A tryptophan in a long loop was the most distinctive residue of the site on the target, a conjugal transfer protein from Thermomonosporaceae. The site also included hydrophobic strand residues and an arginine-rich helix.

Target sequence: MGWKGMQEWSKASTLAIAFVLSGSLAWAAFGPDVAGSGTGESAWQLPASSRPVIADTAARQLVTLNTMDPARVDQHLDAWERATTAAEHDRLRRGRAATRARMLRERETLSAARVSTVVPMSALGPDGTGQGRAYLMAVVRLTSAKPGGPPVERVRRLRVFMLLTPHGWRISDLMEAPGGGVLWLSSTVGNGPPSREFLMLQDARRMMTDLARGEGRAALTGSAVADRDRIWRRAGAPGGTGNGQAVDVGIIRQDDDSAELLVYLNLGITETVTEGYTTKIVPSERGDLALRVTIVRDGSGWRISGMRNA

Starting minibinder, 73 residues: DIQERSWKIFRKYNILFFSFVLNQFDDDELKDLFKKFNKLDAEFLSSDDDDEMKDLLDQMEDVLDEIEDIMKS

Structure prediction before any mutation:
């Protein structure tokens, strides 16, 4: 790939993104005026067989993006750019010199990256006005180490956006949760009445938010009582906090009377940080949880039957 | 009625947030408004009073209108 080939690739990607990112086109594609009536339009508009392909691709690219050996910084930065497109690729290119300098200075190793849970949320195929698009929730676990310090396990709770390129799916944007709100593309498509999935997810969000706040234990059944107590205790908030909230919820699998969900849950834990003579209260990452939650429907409603770290 | 209204509000929210991401808005006011929506949503989810829930949905809808106005400008 020569200099002109790389430049032309970047220009093509920029033009495609500008077209897809047009506010009027995105609004028309998902707005009330374009929603189908009565047919039950789905945010997953590709064959079901594409779901594992997109998930596997995202997982491999997320491992790449969370791997760094400071002895091979340029090789990893090249791999990062190859795994991405659009806004994420442009961001990596614009920031490359600063990132390189930081990696060489700090010599932080990022290793053993794996995607412990990935949930495809939506996928739309190419049309006359855009390219294929996908959105996923993903939990990445990795080890971070700096010279002279102990290895530290890190957990990233990610919102993953992908675009279909001539070379396959690539990560087009990547956000840490919470990133400003909830995104439910798969459960909110269409103009019909609220979907069964939306109603289930709202119930789950309510139950999990109540639990994060130290309420709602009546929704727990099966092993979930012990699971909840173990998880909250390990996070350091056994009773919950008044600031707790379920942020993102995705469906791992769904049956008629049960489901397994990926939940990004904020326990709302704070900690005190001292800078000289000044103290302040800041949010603690200790309360930022990614949970696999099992729910079951009894005669009149959903209950939480189990949970574990994702 | 509250469920149906919530459905419509979240559909609009997802459209606006998806547009915010795709168009790469770099706007602190928009980020603050999305955070405000999230806080109202948390209060809505914790409420068991229909009048309070309707008022929260009114406020959530107003936030989305403000987001939409900024994104159109």
């Amino acid at each position: 790939m020569g200099w002109k080939g790389m430049q032309e690739w970047s220009k093509a990607s920029t033009l495609a993104i500008a077209f897809v990112l047009s506010g009027s086109l995105a609004w028309a594609a998902f707005g009330p005026d374009v929603a189908g009536s009565g047919t039950g339009e789905s945010a997953w508009q590709l064959p079901a067989s594409s779901r594992p392909v997109i998930a596997d691709t995202a997982a491999r690219q997320l491992v790449t993006l969370n791997t760094m050996d400071p002895a091979r910084v340029d090789q990893h930065l090249d791999a990062w750019e190859r795994a991405t497109t659009a806004a994420e690729h442009d961001r990596l290119r614009r920031g490359r010199a600063a990132t390189r300098a930081r990696m060489l200075r700090e010599r932080e190793t990022l290793s053993a990256a794996r995607v412990s849970t990935v949930v495809p949320m939506s996928a739309l195929g190419p049309d006359g006005t855009g390219q294929g698009r996908a959105y996923l929730m993903a939990v990445v676990r990795l080890t971070s180490a700096k010279p002279g310090g102990p290895p530290v396990e890190r957990v990233r709770r990610l919102r993953v956006f992908m675009l279909l390129t001539p070379h396959g799916w690539r990560i087009s944007d990547l956000m840490e949760a919470p990133g400003g709100g909830v995104l439910w593309l798969s459960s909110t498509v269409g103009n019909g009445p609220p979907s069964r999935e939306f109603l289930m997810l709202q119930d789950a969000r309510r139950m999990m938010t109540d639990l994060a706040r130290g309420e709602g234990r009546a929704a727990l059944t099966g092993s979930a009582v012990a699971d909840r107590d173990r998880i909250w205790r390990r996070a350091g908030a056994p009773g919950g906090t008044g600031n707790g909230q379920a942020v993102d919820v995705g469906i791992i699998r769904q049956d008629d009377d049960s489901a397994e969900l990926l939940v990004y849950l904020n326990l709302g834990i704070t900690e005190t940080v001292t800078e000289g003579y000044t103290t302040k209260i800041v949010p603690s990452e200790r309360g930022d949880l990614a949970l696999r939650v099992t729910i079951v429907r009894d005669g009149s409603g959903w209950r939480i039957s189990g949970m574990r770290n994702a | 009625d509250i469920q149906e209204r919530s459905w419509k509000i979240f559909r609009k929210y997802n459209i606006l947030f998806f547009s915010f991401v795709l168009n790469q808005f770099d706007d602190d006011e928009l980020k603050d408004l999305f955070k405000k929506f999230n806080k109202l949503d948390a209060e809505f989810l914790s409420s068991d009073d229909d009048d309070e829930m309707k008022d929260l949905l009114d406020q959530m809808e107003d936030v989305l209108d403000e987001i939409e106005d900024i994104m159109k400008s």

All structures and effects on binding were computed predictions, not measurements. Initially, binder helix 1 lay along the loop and strands, with its W7 and F10 against target F198, while helix 2 faced target R205, R206 and R213. Each mutant carried two changes to the best binder so far, called the current lead.

The first mutant changed F to L at position 17 and Q to G at position 24: probably a worse binder, by prediction. In helix 1, F17 had grazed target R159 and M175, whereas leucine met V182. Glycine, in the following loop, gave up glutamine's contact with target A87. The binder shifted, and its F18 left target F30.

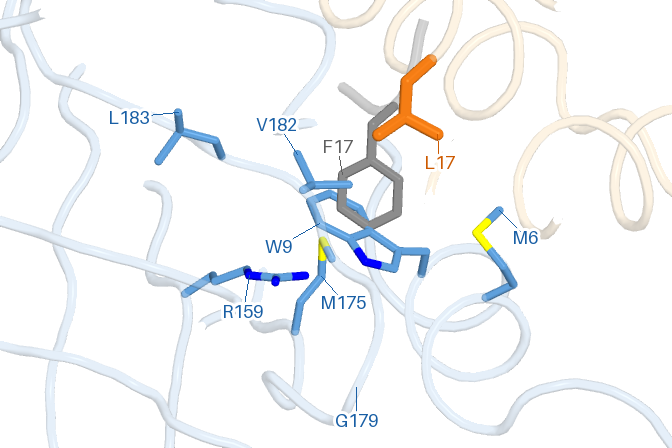
F to L at position 17, with the old side chain gray, the new one orange and target residues, including R159, M175 and V182, blue. Here and below, any dashes link polar atoms that lie close in one sampled model; the discussion ignores those that don't recur across predictions.

With R to L at position 11 and F to L at position 44 in place, predicted binding was weaker than for the current lead, still the starting design. In helix 1, L11 rested against target V189 but lacked arginine's hydrogen bonds to N191 and the G190 backbone, a possible cost. Position 44 in helix 2 only brushed target R206 with either side chain.

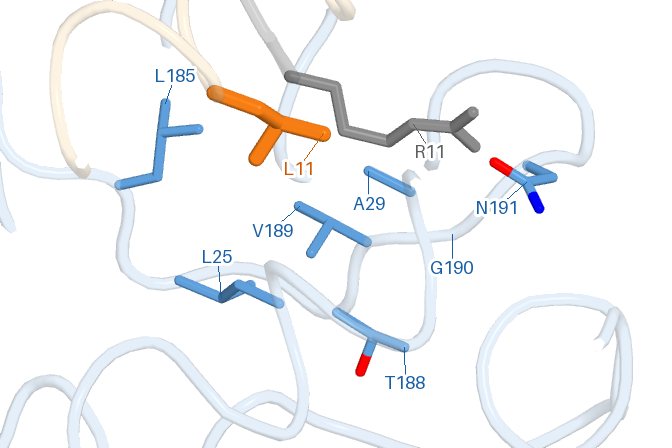
R to L at position 11, near target V189, G190 and N191.

If Q to V at position 3 and L to E at position 45 were adopted, the current lead was predicted to be the better binder by far. Q3 had touched target L199, and L45 in helix 2 had lain against target R205. The mutant could not be placed reliably, so its contacts were unknown. Glutamate may have suited the nonpolar stem of that arginine poorly, despite the complementary charge.

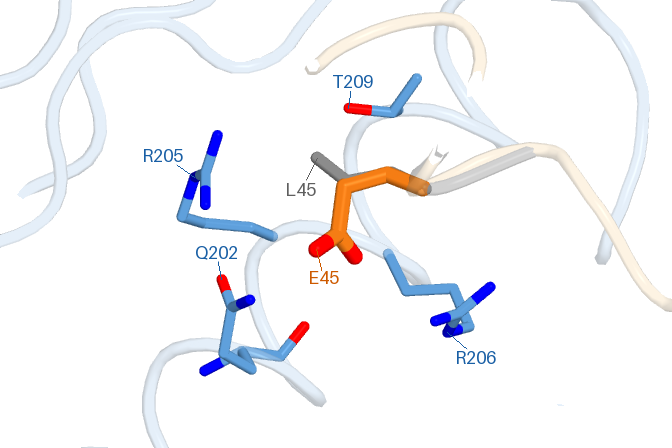
L to E at position 45, overlaid on the earlier pose beside target R205, R206 and T209.

Next came Q to N at position 3 and S to A at position 46: probably a better binder, as modelled. N3 kept the contact with target L199. In helix 2, alanine replaced serine's hydrogen bond to target R213 with nonpolar contact, and the shifted binder lost its N38 backbone bond to target Q245. Alanine's preference for helices may have helped, although neither change was isolated. Both were carried forward.

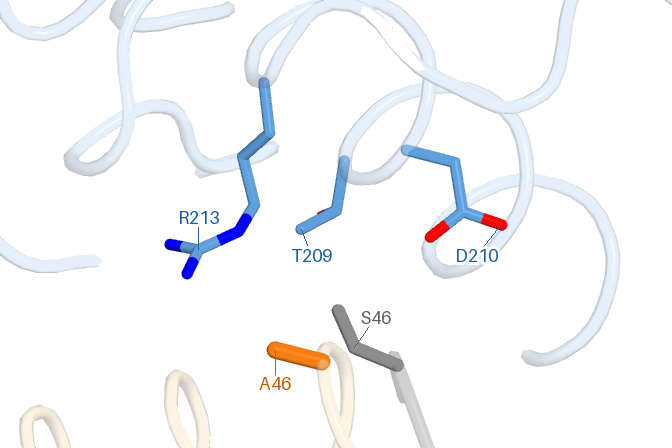
S to A at position 46, with target T209, D210 and R213.

With N to V at position 38 and L to I at position 45, computed binding was weaker than for the current lead. N38 had touched target G180, G181 and V182, but valine reached only G181. I45 stayed against target R205 and T209, yet the backbone hydrogen bonds from binder positions 44 and 45 to target R206 disappeared. Both new side chains branch near the backbone, which may have disturbed helix 2.

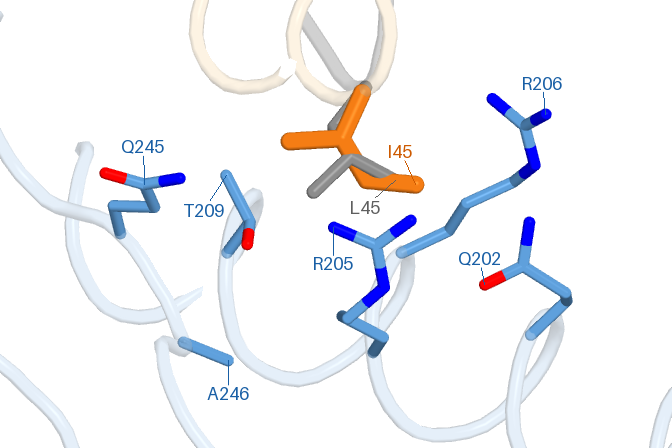
L to I at position 45, among target R205, R206 and T209.

If F to E at position 17 and K to R at position 35 went ahead, the current lead was expected to remain the better binder. F17 had by now settled against target W184, the loop tryptophan. Glutamate put a charge beside that ring and target V182, probably a poor match for such nonpolar surroundings. R35 skimmed target G180, where lysine had made no lasting contact.

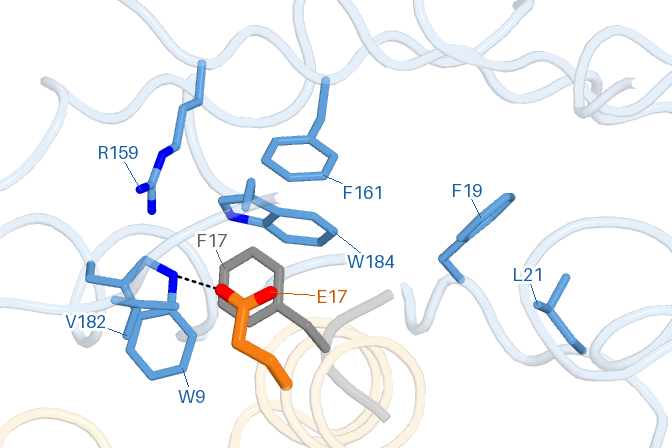
F to E at position 17, with target F161, V182 and W184.

Changing F to M at position 18 and L to F at position 22 gave what was predicted to be a better binder. M18 kept target W184 but gave up Y135 and F161. Further along helix 1, where L22 had lacked a stable partner, phenylalanine reached target R133, F161 and L163. In the shifted pose, binder N14 hydrogen-bonded to target T188 and binder F17 met target M175. Fuller coverage of the strands may have contributed, and both changes were kept.

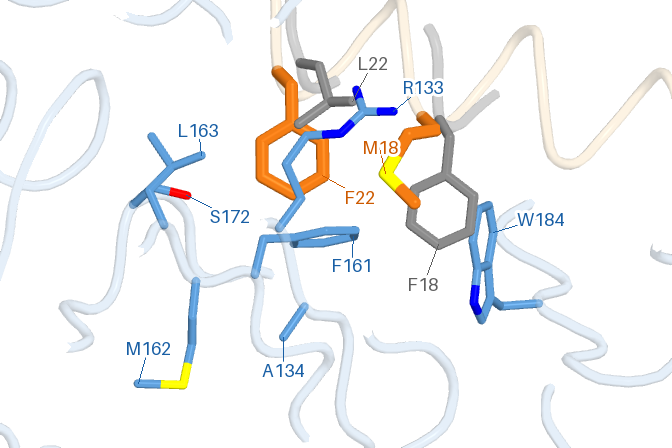
L to F at position 22 and F to M at position 18, with target R133, F161, L163 and W184.

With N to F at position 3 and M to Q at position 18 in place, modelled binding fell below that of the current lead. F3 left target L199 and only grazed P194 and F198. Q18 still touched target W184, though a polar amide may have suited the ring less than methionine did. Binder N14 also lost contact with that tryptophan.

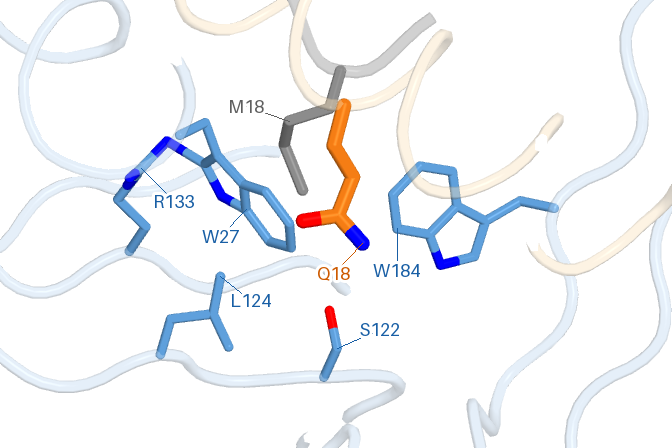
M to Q at position 18, near target W27, R133 and W184.

If N to Y at position 14 and D to M at position 41 were introduced, the current lead was predicted to bind far better. N14 had touched target W184 and hydrogen-bonded to T188 and the L185 backbone, while binder D41 had formed a salt bridge with target R205. No dependable arrangement emerged for the mutant. Tyrosine may have crowded the loop, and methionine could not supply the charge, so either could have been responsible.

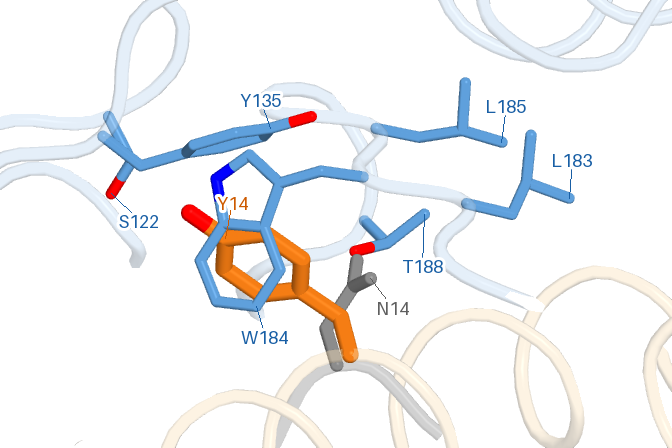
N to Y at position 14, overlaid on the earlier pose beside target W184, L185 and T188.

Another mutant changed A to G at position 42 and D to K at position 48: probably a better binder, by computation. Glycine loosened the contact of helix 2 with target Q245. In the loop beyond, D48 had held no steady partner, whereas lysine formed a salt bridge with target D210. That pairing seemed the likelier explanation, but the changes were only tested together. Both entered the current lead.

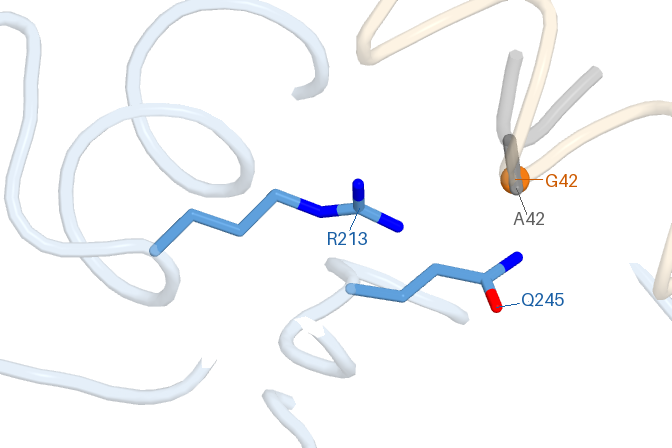
A to G at position 42, with target R213 and Q245.

With N to Y at position 3 and S to D at position 47, predicted binding was about the same as for the current lead. Y3 touched target L199 as asparagine had. Loop position 47 bonded to target R206 through its backbone, an interaction that aspartate preserved. Neither change was kept.

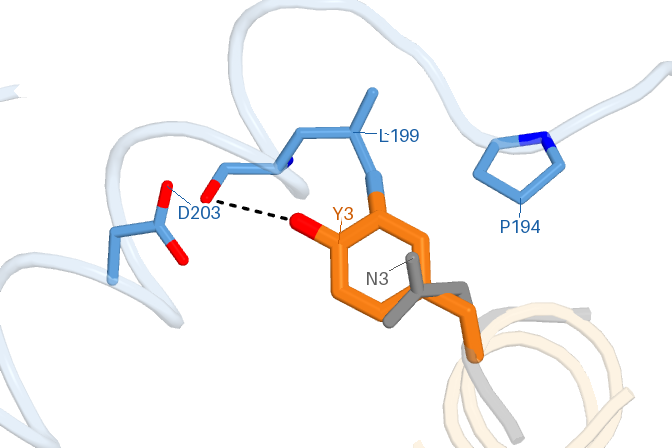
N to Y at position 3, near target P194, L199 and D203.

If N to G at position 38 and M to L at position 71 went ahead, the current lead was expected to be matched as a binder. The hydrogen bond from position 38 to target Q245, present again in the lead, used the backbone and survived removal of the side chain. Position 71 in helix 3 engaged the target in neither form. The lead was retained.

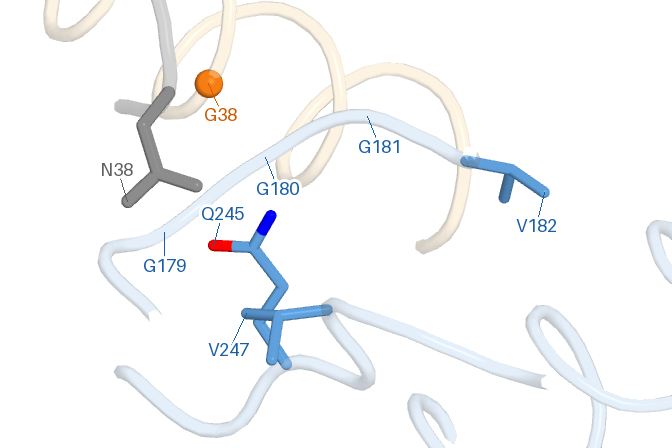
N to G at position 38, with target G181, V182 and Q245.

Then came F to A at position 22 and E to F at position 68: probably neutral for predicted binding. Alanine lost target F161 and L163 and scarcely reached R133, while position 68 in helix 3 stayed out of the interface. New contacts, including a salt bridge from binder R11 to target D33, may have compensated. The F22 ring thus appeared dispensable here, although the lead was unchanged.

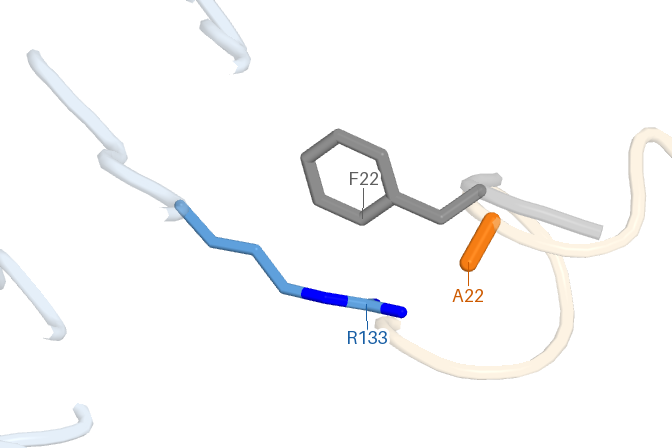
F to A at position 22 beside target R133, with the old binder overlaid on the new pose.

With F to L at position 37 and S to Y at position 47 in place, computed binding was weaker than for the current lead. Position 37 in helix 2 had no consistent target contact either way. Y47 lost the backbone hydrogen bond to target R206 that serine and aspartate had both made. Its bulk may have displaced the binder loop, though L37 could also have affected the fold.

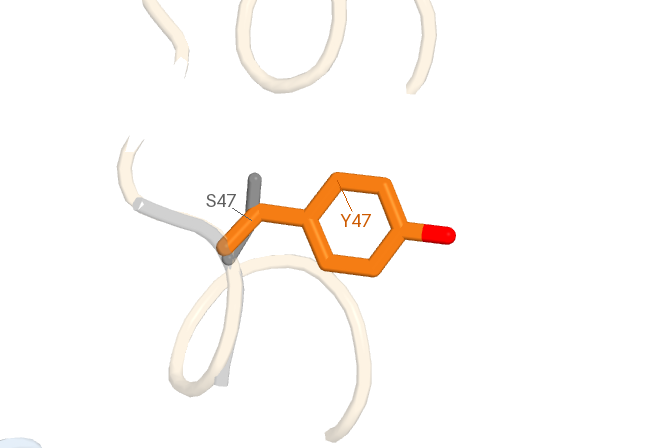
S to Y at position 47, with no target residue near enough to draw.

If N to M at position 14 and F to D at position 25 were adopted, the mutant was predicted to match the current lead. N14, by then touching only target W184, gave way to a methionine against target L185, suggesting that a flexible side chain could fit there. Loop position 25 had no stable partner before or after. Neither change was carried forward.

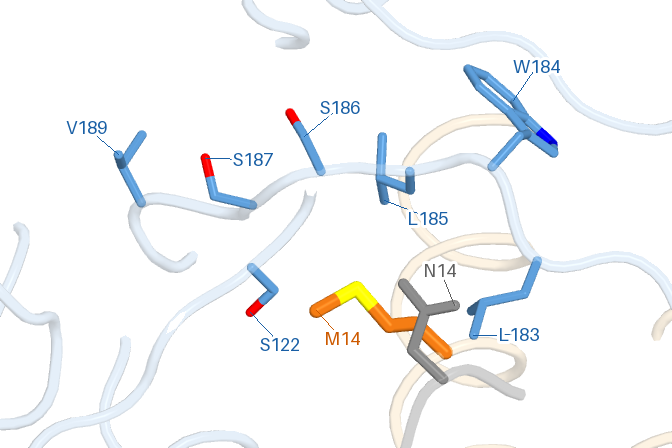
N to M at position 14, near target L183, W184 and L185.

Changing S to D at position 6 and R to L at position 11 was probably neutral for modelled binding. D6 preserved serine's contact with target F198 and its hydrogen bond to Q202. L11 again exchanged hydrogen bonding to target N191 for contact with V189. Binder F10, F17 and M18 gained contacts along the target loop, perhaps offsetting that loss. The current lead stood.

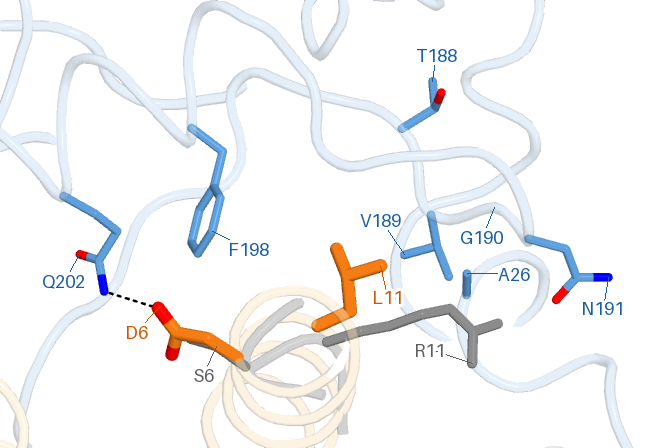
R to L at position 11 and S to D at position 6, with target V189, N191, F198 and Q202.

The best design carried N3, M18, F22, G42, A46 and K48. It was predicted to bind far better than the starting design, through a confidently modelled interface.

Final sequence: DINERSWKIFRKYNILFMSFVFNQFDDDELKDLFKKFNKLDGEFLASKDDDEMKDLLDQMEDVLDEIEDIMKS

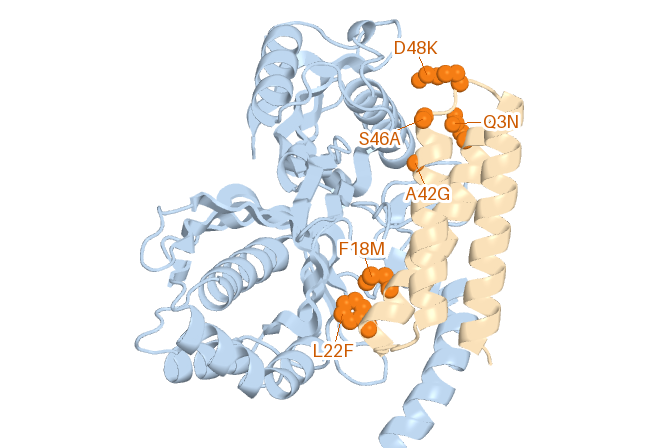
The final complex, with the target pale blue, the binder pale orange and side chains that differ from the start as orange spheres.

Overall, the predictions favored a largely hydrophobic face on binder helix 1: W7 and F10 against target F198, F17 and V21 against target M175, and M18 against target W184. Binder F22 extended this face over the strands but was replaceable. Position 6 suited a small hydrogen-bonding side chain for target Q202, and position 14 accepted asparagine or methionine. Along the target's arginine-rich helix, the favored binder had aspartate at 41 for R205, leucine at 45 against R205 and T209, alanine at 46 against R213 and lysine at 48 for D210, with its backbone at 44, 45 and 47 bonding to target R206.

The predictions disfavored leucine or glutamate at binder position 17, glutamine at 18, isoleucine at 45 and tyrosine at 47. The largest predicted losses accompanied glutamate at 45, and tyrosine at 14 combined with removal of the charge at 41. Because all changes came in pairs, each single-position preference remained an inference.